Biochemist: Our target is a phage protein, or possibly one domain of it, and the binder is a nanobody.

The target sequence is: MSYDLEILAKIESGDYICIAEPRYSSPTYNLGKMFRVAMDWDFDQGTIYNVADIFENIKRGITELERQPEKYVQYEPANKWGTINDALYVLRSLRDCILEQDIDTKYLYMRW

The starting nanobody is: QVQLQESGGGLVQAGGSLRLSCAASGQIDNIPGMGWFRQAPGKEREFVALINRFSGSTYYADSVQGRFTISRDNAETTVYLQMNSLKPEDTAVYYCAAARRDPGPGPSDLDYWGQGTQVTVSS

Here is the predicted structure of the unmutated complex.
């Protein structure tokens, strides 16, 4: 059981289409609490978000996991399937995918 | 389309060592997990070891912890299993496997499989 991260664009009909996926796009659900706490963003799976509204949250998550990893050890699952380093690489991959579109973030969307 | 090719299997005395290799080719850029499962005659295929190609995190079955080491090359296209202190109970066909999603330890979580390489440990 894992997420499916997608970068979306809104087309003229009002629909959303997937235009890219982060390289590491399918992290385990076991990391969900770690993501939410590190990003200070209680995202809902499947909800479409404007990237401009939450790009700072993504960057916060990266900084938190890089600078204070010991704070997040409590959110690693007991079965060891999902690590702080896994979460960090997911968020870096997501940030990099967003930046690679070379589009103002107010025109970009995403979902978990 | 992903192809996995194992090598390095063989016959070895108990207490000995072997190194397995798995070369991946095809559309592998978005594959986080690669690793090894094994199947002895009359038994179900069981998890041995897994590495996350992006983060480098490693996971081992309890039965091999401390004896086996999974690693990857710098290009992230080849995964190795160093098997030390081998026991007759390690005798099995070893399969390389890969997943497009973060895999769990069950074989149903893996999307691609190699053909297998035989490891036989004699007493």
């Amino acid at each position: 059981m894992s997420y499916d991260l997608e970068i979306l664009a809104k087309i003229e009909s009002g629909d959303y289409i997937c235009i890219a996926e982060p390289r590491y796009s399918s992290p385990t659900y076991n990391l969900g609490k770690m993501f939410r706490v590190a990003m200070d963003w209680d995202f809902d799976q499947g909800t479409i978000y404007n990237v401009a509204d939450i790009f700072e949250n993504i960057k916060r998550g990266i900084t938190e996991l890089e600078r204070q990893p010991e704070k997040y050890v409590q959110y690693e699952p007991a079965n060891k399937w999902g690590t702080i380093n896994d979460a960090l690489y997911v968020l870096r991959s997501l940030r990099d995918c967003i930046l690679e579109q070379d589009i103002d973030t107010k025109y970009l969307y995403m979902r978990w | 389309q992903v192809q996995l090719q194992e090598s390095g299997g063989g016959l070895v005395q108990a207490g000995g060592s072997l190194r397995l290799s798995c070369a991946a080719s095809g559309q592998i850029d978005n594959i986080p997990g690669m690793g090894w499962f094994r199947q002895a005659p009359g038994k179900e295929r069981e998890f041995v070891a897994l590495i996350n190609r992006f983060s480098g995190s490693t996971y081992y079955a309890d039965s091999v912890q401390g004896r086996f080491t999974i690693s990857r090359d710098n290009a992230e296209t080849t995964v190795y299993l160093q098997m030390n202190s081998l026991k007759p109970e390690d005798t099995a066909v070893y399969y390389c496997a890969a997943a497009r999603r973060d895999p769990g330890p069950g074989p149903s979580d893996l999307d691609y499989w190699g053909q297998g390489t035989q490891v036989t440990v004699s007493s």

Where does it sit?

Structural biologist: Mostly on target loops: Met1 to Asp4, the stretch from Glu21 to Thr28, and Lys80, Trp81 and Thr83. Helical Asn85, Asp86 and Tyr89 complete the site. Numbering is sequential along each chain, with no antibody scheme. Every structure and outcome here comes from computation, not measurement.

Biochemist: We'll call the best design so far the template, and mutate only the nanobody. Its CDR3 Arg101 contacts target Ser2 and Ser26 and forms a salt bridge with Asp4. Would Arg101→Tyr make the binder better?

Structural biologist: Probably not; the prediction is worse. Tyrosine keeps only the packing against Ser26. A neutral ring presumably suits the acidic Asp4 less well.

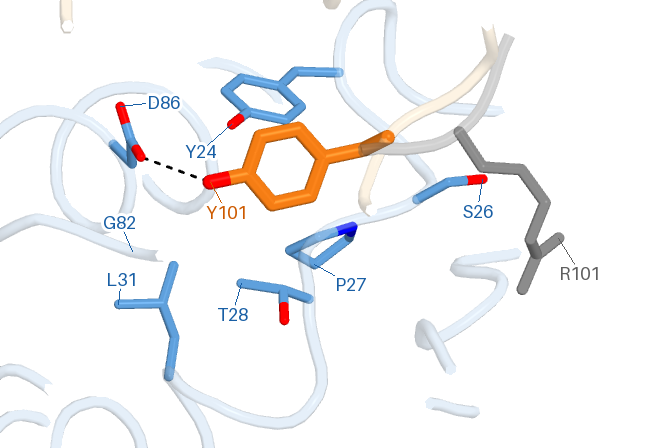
Arg101→Tyr near target Ser26, Pro27 and Thr28, with the old side chain gray, the new one orange and target residues blue. Dashes in these pictures mark polar contacts in a single prediction; the text counts only contacts that most of the models share.

Biochemist: CDR2 Tyr59 rests on target Lys80 and Trp81 and hydrogen-bonds to Asp86, while CDR3 Gly104 grazes Trp81. Does Tyr59→Leu + Arg101→Ser + Gly104→Leu help or hurt?

Structural biologist: It hurts in the model. Both leucines make only glancing contact, Ser101 touches just Ser2, and the pose shifts, costing binder Asp102 its hydrogen bonds to Tyr24 and Ser26. No single mutation can be blamed.

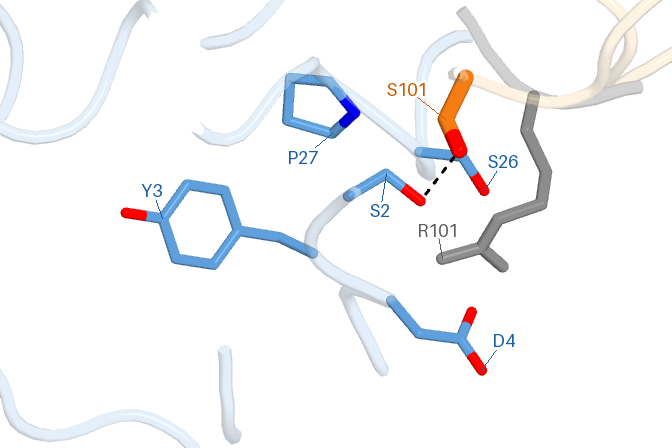
Arg101→Ser beside target Ser2, Tyr3, Asp4, Ser26 and Pro27.

Biochemist: CDR2 Phe54 lies against target Arg23 and Tyr24. What is the expected outcome of Phe54→Pro + Tyr59→Trp + Arg101→Lys?

Structural biologist: Probably much diminished binding. The complex cannot be placed reliably, so there are no contacts to interpret. Proline might distort CDR2, but that is conjecture.

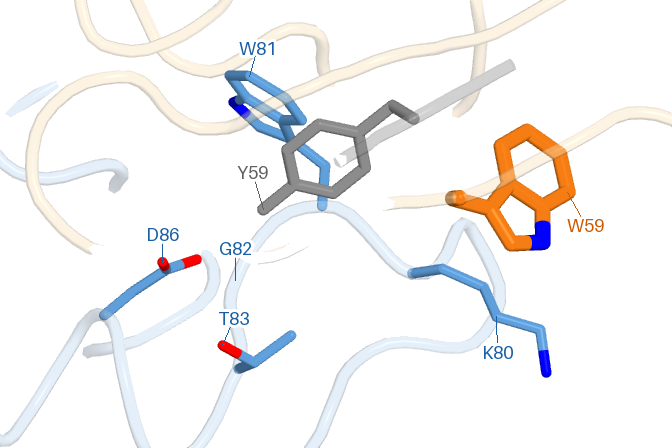
Tyr59→Trp with target Lys80, Trp81, Thr83 and Asp86.

Biochemist: CDR2 Leu50 packs against target Trp81. With Leu50→Gly, would you call the binder stronger or weaker?

Structural biologist: Far weaker, as predicted. Glycine makes no consistent contact. Removing the side chain probably leaves the indole without hydrophobic support, and may also loosen the nanobody's strand.

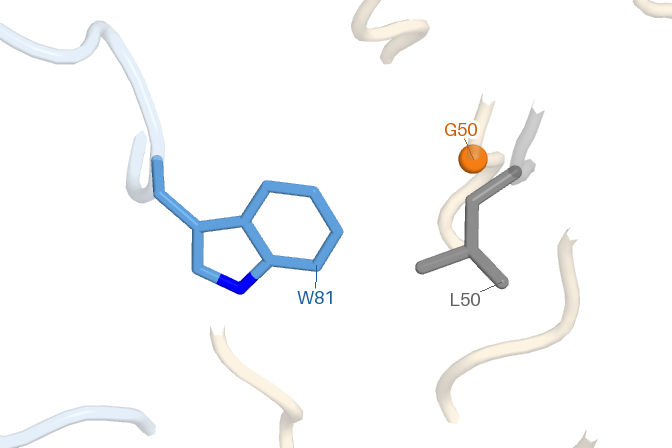
Leu50→Gly beside target Trp81.

Biochemist: Back to Phe54, on target Arg23 and Tyr24. Does binding rise after Phe54→Leu?

Structural biologist: No, predicted binding falls. Leucine touches the same residues, but binder Pro32 loses its packing on Tyr24, and Ser55 its packing on Asn85. A flat aromatic ring seems to seat this region better.

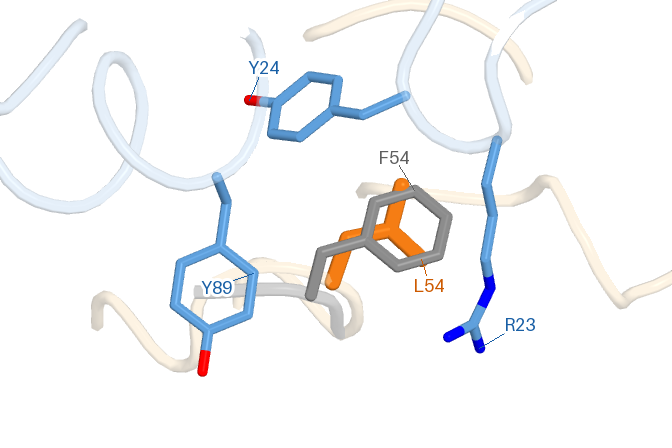
Phe54→Leu with target Arg23, Tyr24 and Tyr89.

Biochemist: CDR1 Asp29 has a backbone hydrogen bond with target Arg23, and CDR3 Pro103 brushes Trp81. Would Asp29→Gln + Arg101→Ser + Pro103→Gln improve things?

Structural biologist: Probably not; it looks worse. Gln103 makes backbone hydrogen bonds with target Asn30 and Asn79, but Gln29 disengages, Ser101 only skims Met1, and binder Asp102 leaves Tyr24. The losses apparently outweigh the gains.

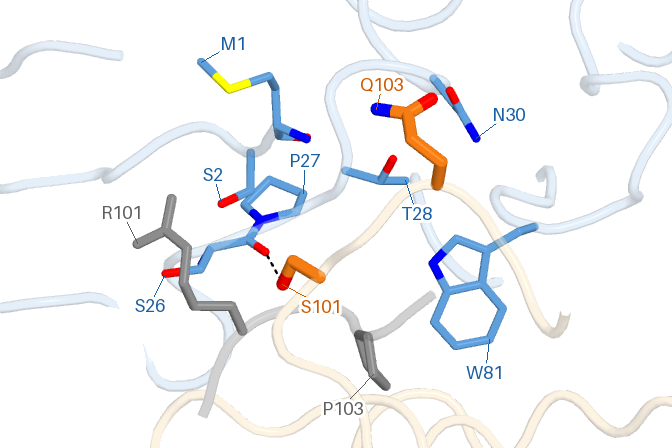
Arg101→Ser + Pro103→Gln near target Met1, Ser2, Ser26, Asn30 and Trp81.

Biochemist: The binder's own Asn30, in CDR1, just reaches target Arg23, and CDR3 Leu110 has no stable contact. Does Asn30→Ser + Pro103→Phe + Leu110→Ile help or hurt?

Structural biologist: Neither, by prediction. Ser30 and Phe103 remain marginal, and Ile110 stays off the interface. Binder Tyr59 adds packing on Thr83, to no evident benefit. We keep the starting template.

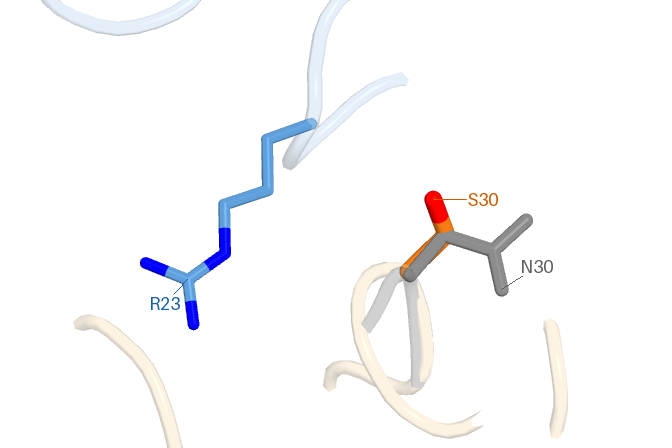
Asn30→Ser beside target Arg23.

Biochemist: What is the expected outcome of Asn30→Arg, at that same lightly touching position?

Structural biologist: Probably improved binding. Arginine reaches target Glu21, forming a salt bridge and a hydrogen bond to its backbone, and packs against Arg23. Binder Asp29 also gains a salt bridge with Arg23. Length and positive charge likely supply what asparagine and serine lack. This candidate becomes the template.

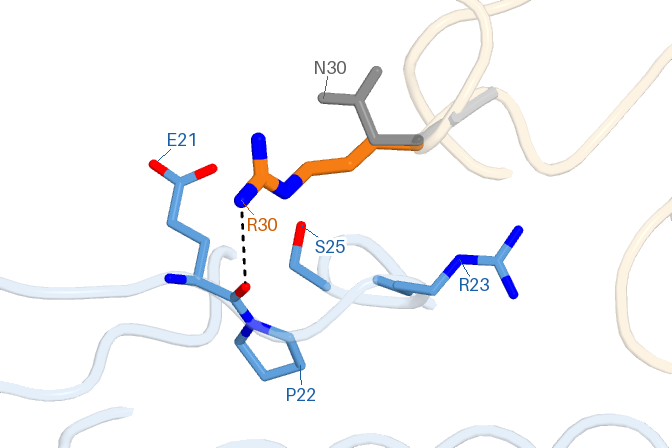
Asn30→Arg with target Glu21, Pro22, Arg23 and Ser25.

Biochemist: CDR2 Asn52 both packs against target Tyr24 and hydrogen-bonds to it. Would Asn52→His give a stronger or weaker binder?

Structural biologist: Neither; the prediction is comparable. Histidine preserves both interactions, so its polar ring seems an adequate substitute for the amide. The template keeps Asn52.

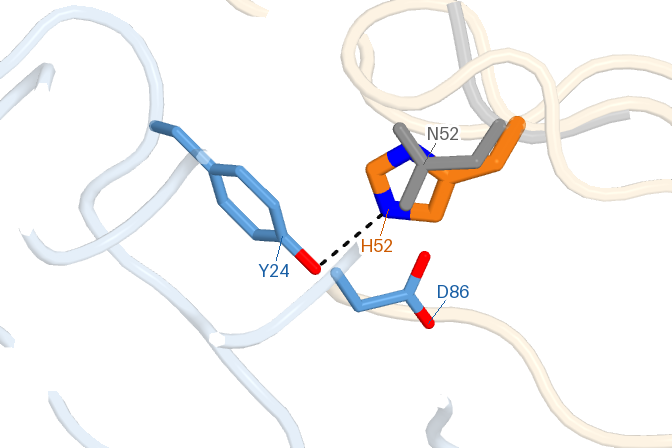
Asn52→His with target Tyr24 and Asp86.

Biochemist: Pro103 still only brushes target Trp81. Does binding rise after Pro103→Asp?

Structural biologist: Yes, predicted binding rises greatly. Aspartate packs against target Met1 and hydrogen-bonds to Ser2 and to the backbone of both residues. Neighboring binder Asp102 trades a hydrogen bond with Thr28 for one with Trp81, though it now lies near the like-charged Asp86. A small carboxylate plausibly suits the hydrogen-bond donors at the start of the target chain. This is the new template.

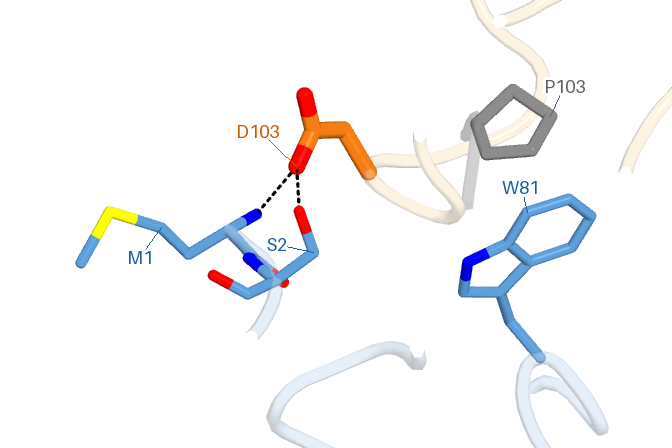
Pro103→Asp with target Met1, Ser2 and Trp81, the old binder laid onto the new pose.

Biochemist: With Asp103 bonded to target Met1 and Ser2, would Asp103→Leu make the binder better?

Structural biologist: Probably not; it looks worse. Leucine packs against both but forms no hydrogen bonds, and binder Arg101 stops packing on Ser2. That suggests the benefit of aspartate comes from its polar chemistry, beyond simply replacing proline.

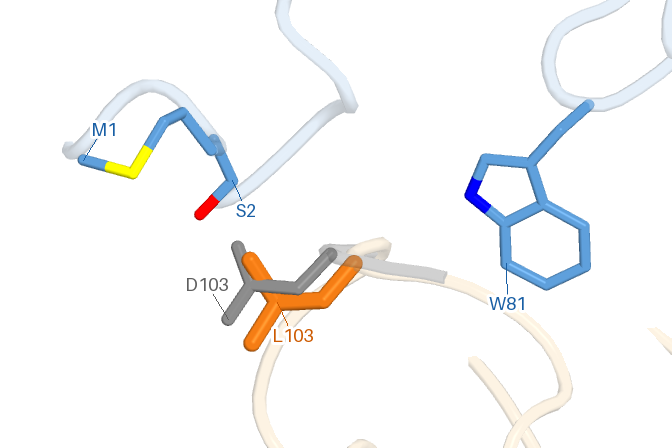
Asp103→Leu with target Met1, Ser2 and Trp81.

Biochemist: CDR3 Arg100 makes only passing contact with target Ser26. Does Arg100→Gln help or hurt?

Structural biologist: Neither, in the model. Glutamine is just as peripheral, so the charge here seems dispensable. The template keeps Arg100.

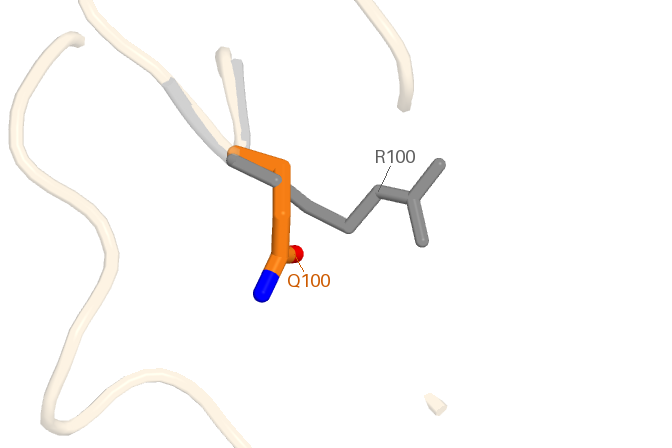
Arg100→Gln, with no target residue close enough to be drawn.

Biochemist: CDR2 Ser55 nestles against target Asn85, Asp86 and Tyr89, hydrogen-bonding to Asp86 and, through backbone, to Asn85. Arg101 now also bonds to the backbone of Ser2 and Tyr3. What do you expect from Ser55→Gly + Arg100→Lys + Arg101→Thr?

Structural biologist: Probably much diminished binding. Gly55 hardly meets the helix, Lys100 stays peripheral, and Thr101 retains only Ser26. Losing polar contacts in separate patches likely explains it, though their shares are unclear.

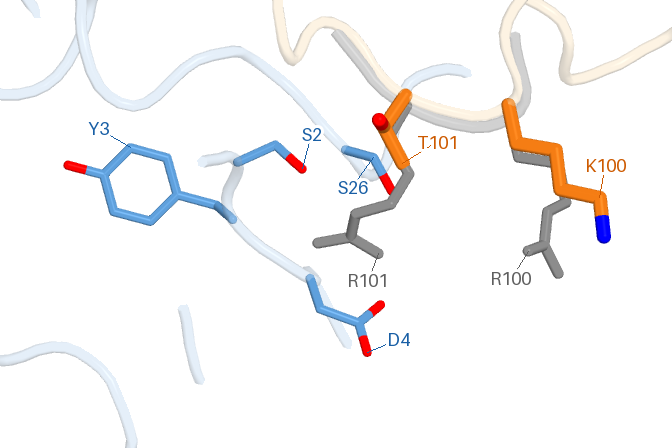
Arg100→Lys + Arg101→Thr with target Ser2, Tyr3, Asp4 and Ser26.

Biochemist: And with Ser55→Ile alone, against that same target helix, is the binder stronger or weaker?

Structural biologist: It is predicted to be far weaker. Isoleucine still packs there, but the hydrogen bonds vanish. Binder Ser57 also loses its bond to Thr83, and Asn52 its packing on Tyr24. A branched hydrophobic group probably crowds the spot while leaving Asp86 less well partnered.

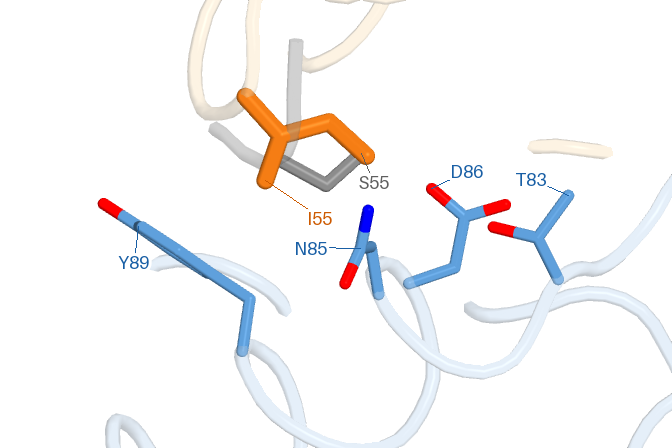
Ser55→Ile with target Thr83, Asn85, Asp86 and Tyr89.

Biochemist: Arg101 engages target Ser2, Tyr3, Asp4 and Ser26. Does binding rise after Arg101→Lys alone?

Structural biologist: No, the prediction stays flat, and the template stands. Lysine keeps only the Ser26 packing, so the contacts don't explain the tie. Perhaps positive charge near Asp4 suffices, especially with Asp103 now holding Ser2.

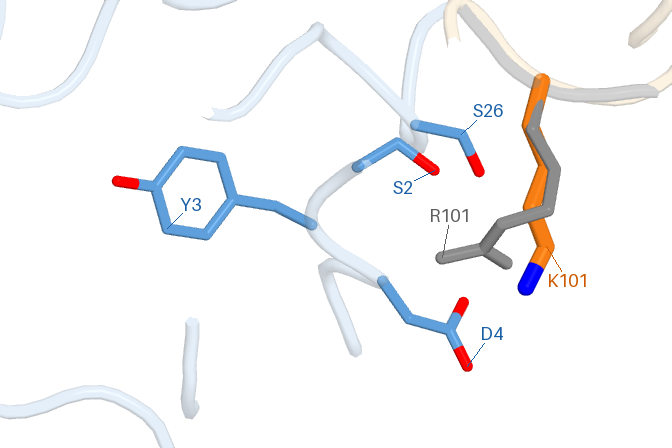
Arg101→Lys with target Ser2, Tyr3, Asp4 and Ser26.

Biochemist: CDR1 Gly33 and CDR3 Leu110 make no lasting contact, and CDR2 Arg53 sits near the like-charged target Arg23. Would Gly33→Thr + Arg53→Leu + Leu110→Phe make the binder better?

Structural biologist: Probably, yes. Thr33 packs against Trp81, while Leu53 and Phe110 stay clear of the target. Binder Arg101 and Asp103 gain hydrogen bonds with Ser26 and Met1, respectively, although framework Glu76 loses its salt bridge with Arg23. Added packing and relief of repulsion are both plausible causes, but neither is isolated. All three mutations enter the template.

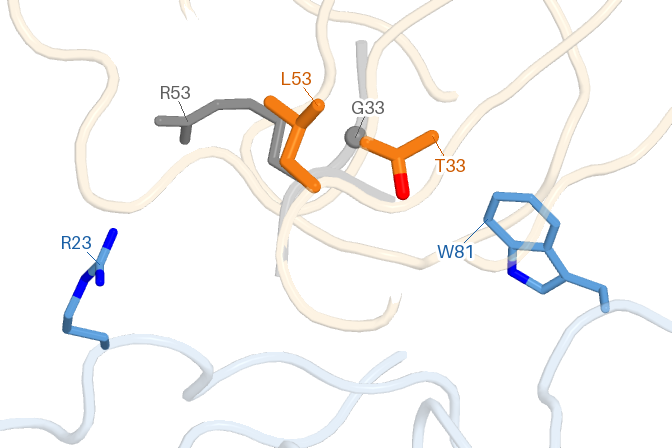
Gly33→Thr + Arg53→Leu with target Arg23 and Trp81.

Biochemist: In this template, Arg101 hydrogen-bonds to target Ser2, Tyr3 and Ser26 and pairs with Asp4. Does Arg101→Lys help or hurt here?

Structural biologist: Neither, according to the prediction. Again lysine only packs against Ser26, suggesting that arginine's particular hydrogen bonds are expendable when the charge remains. We keep Arg101.

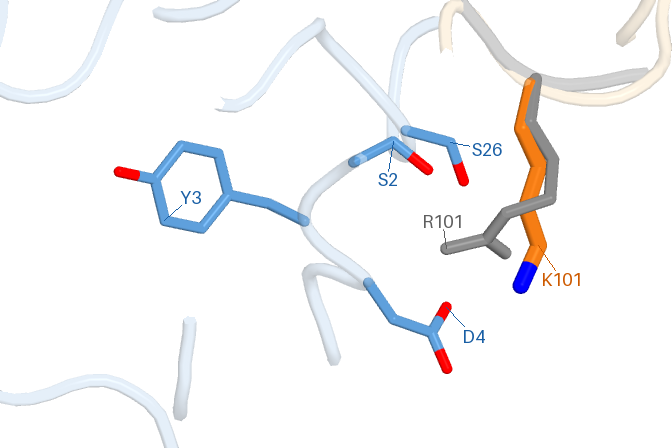
Arg101→Lys beside target Ser2, Tyr3, Asp4 and Ser26.

Biochemist: Leu50 still meets target Trp81, and Phe54 meets Arg23 and Tyr24. What is the expected outcome of Leu50→Asn + Phe54→Leu + Arg101→Leu?

Structural biologist: Probably much diminished binding. Asn50 scarcely reaches Trp81, and Leu101 keeps only Ser26. Leu54 holds its partners, but binder Pro32 and Ser55 lose the same packing as with Phe54→Leu alone. Each mutation could contribute.

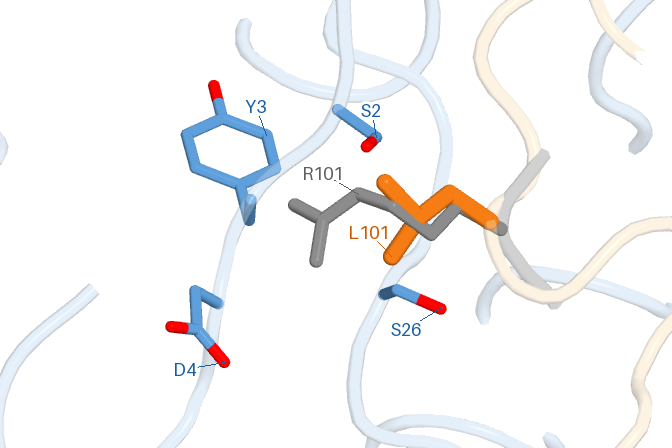
Arg101→Leu with target Ser2, Tyr3, Asp4 and Ser26.

Biochemist: Which design comes out best overall?

Structural biologist: The one carrying Asn30→Arg + Gly33→Thr + Arg53→Leu + Pro103→Asp + Leu110→Phe. It is predicted to bind far better than the start, with a confidently modelled interface.

Its sequence is: QVQLQESGGGLVQAGGSLRLSCAASGQIDRIPTMGWFRQAPGKEREFVALINLFSGSTYYADSVQGRFTISRDNAETTVYLQMNSLKPEDTAVYYCAAARRDDGPGPSDFDYWGQGTQVTVSS

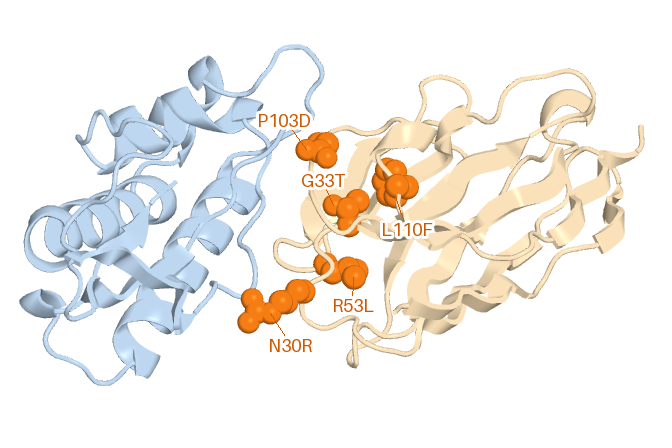
The whole final complex, with the target pale blue, the binder pale orange and side chains that differ from the start as orange spheres.

Biochemist: So what does this target want from a binder?

Structural biologist: The predictions favor hydrophobic Leu50 against target Trp81, aromatic Phe54 against Arg23 and Tyr24, and small, polar Ser55 against Asn85 and Asp86. Binder position 52 accepts asparagine or histidine beside Tyr24. Binder Ser57, Tyr59 and Asp102 also stay in the interface, though none is changed alone.

At the edges, they favor binder Asp103 for target Met1 and Ser2, arginine or lysine at 101 near Asp4, and Arg30 reaching Glu21, although only its backbone hydrogen bond persists in the final model. Thr33, Leu53 and Phe110 are supported only as a set.

They argue against stripping the side chain from binder position 50, swapping the ring at 54 for leucine, neutralizing 101, or putting hydrophobic bulk in place of the hydrogen-bonding side chains at 55 and 103.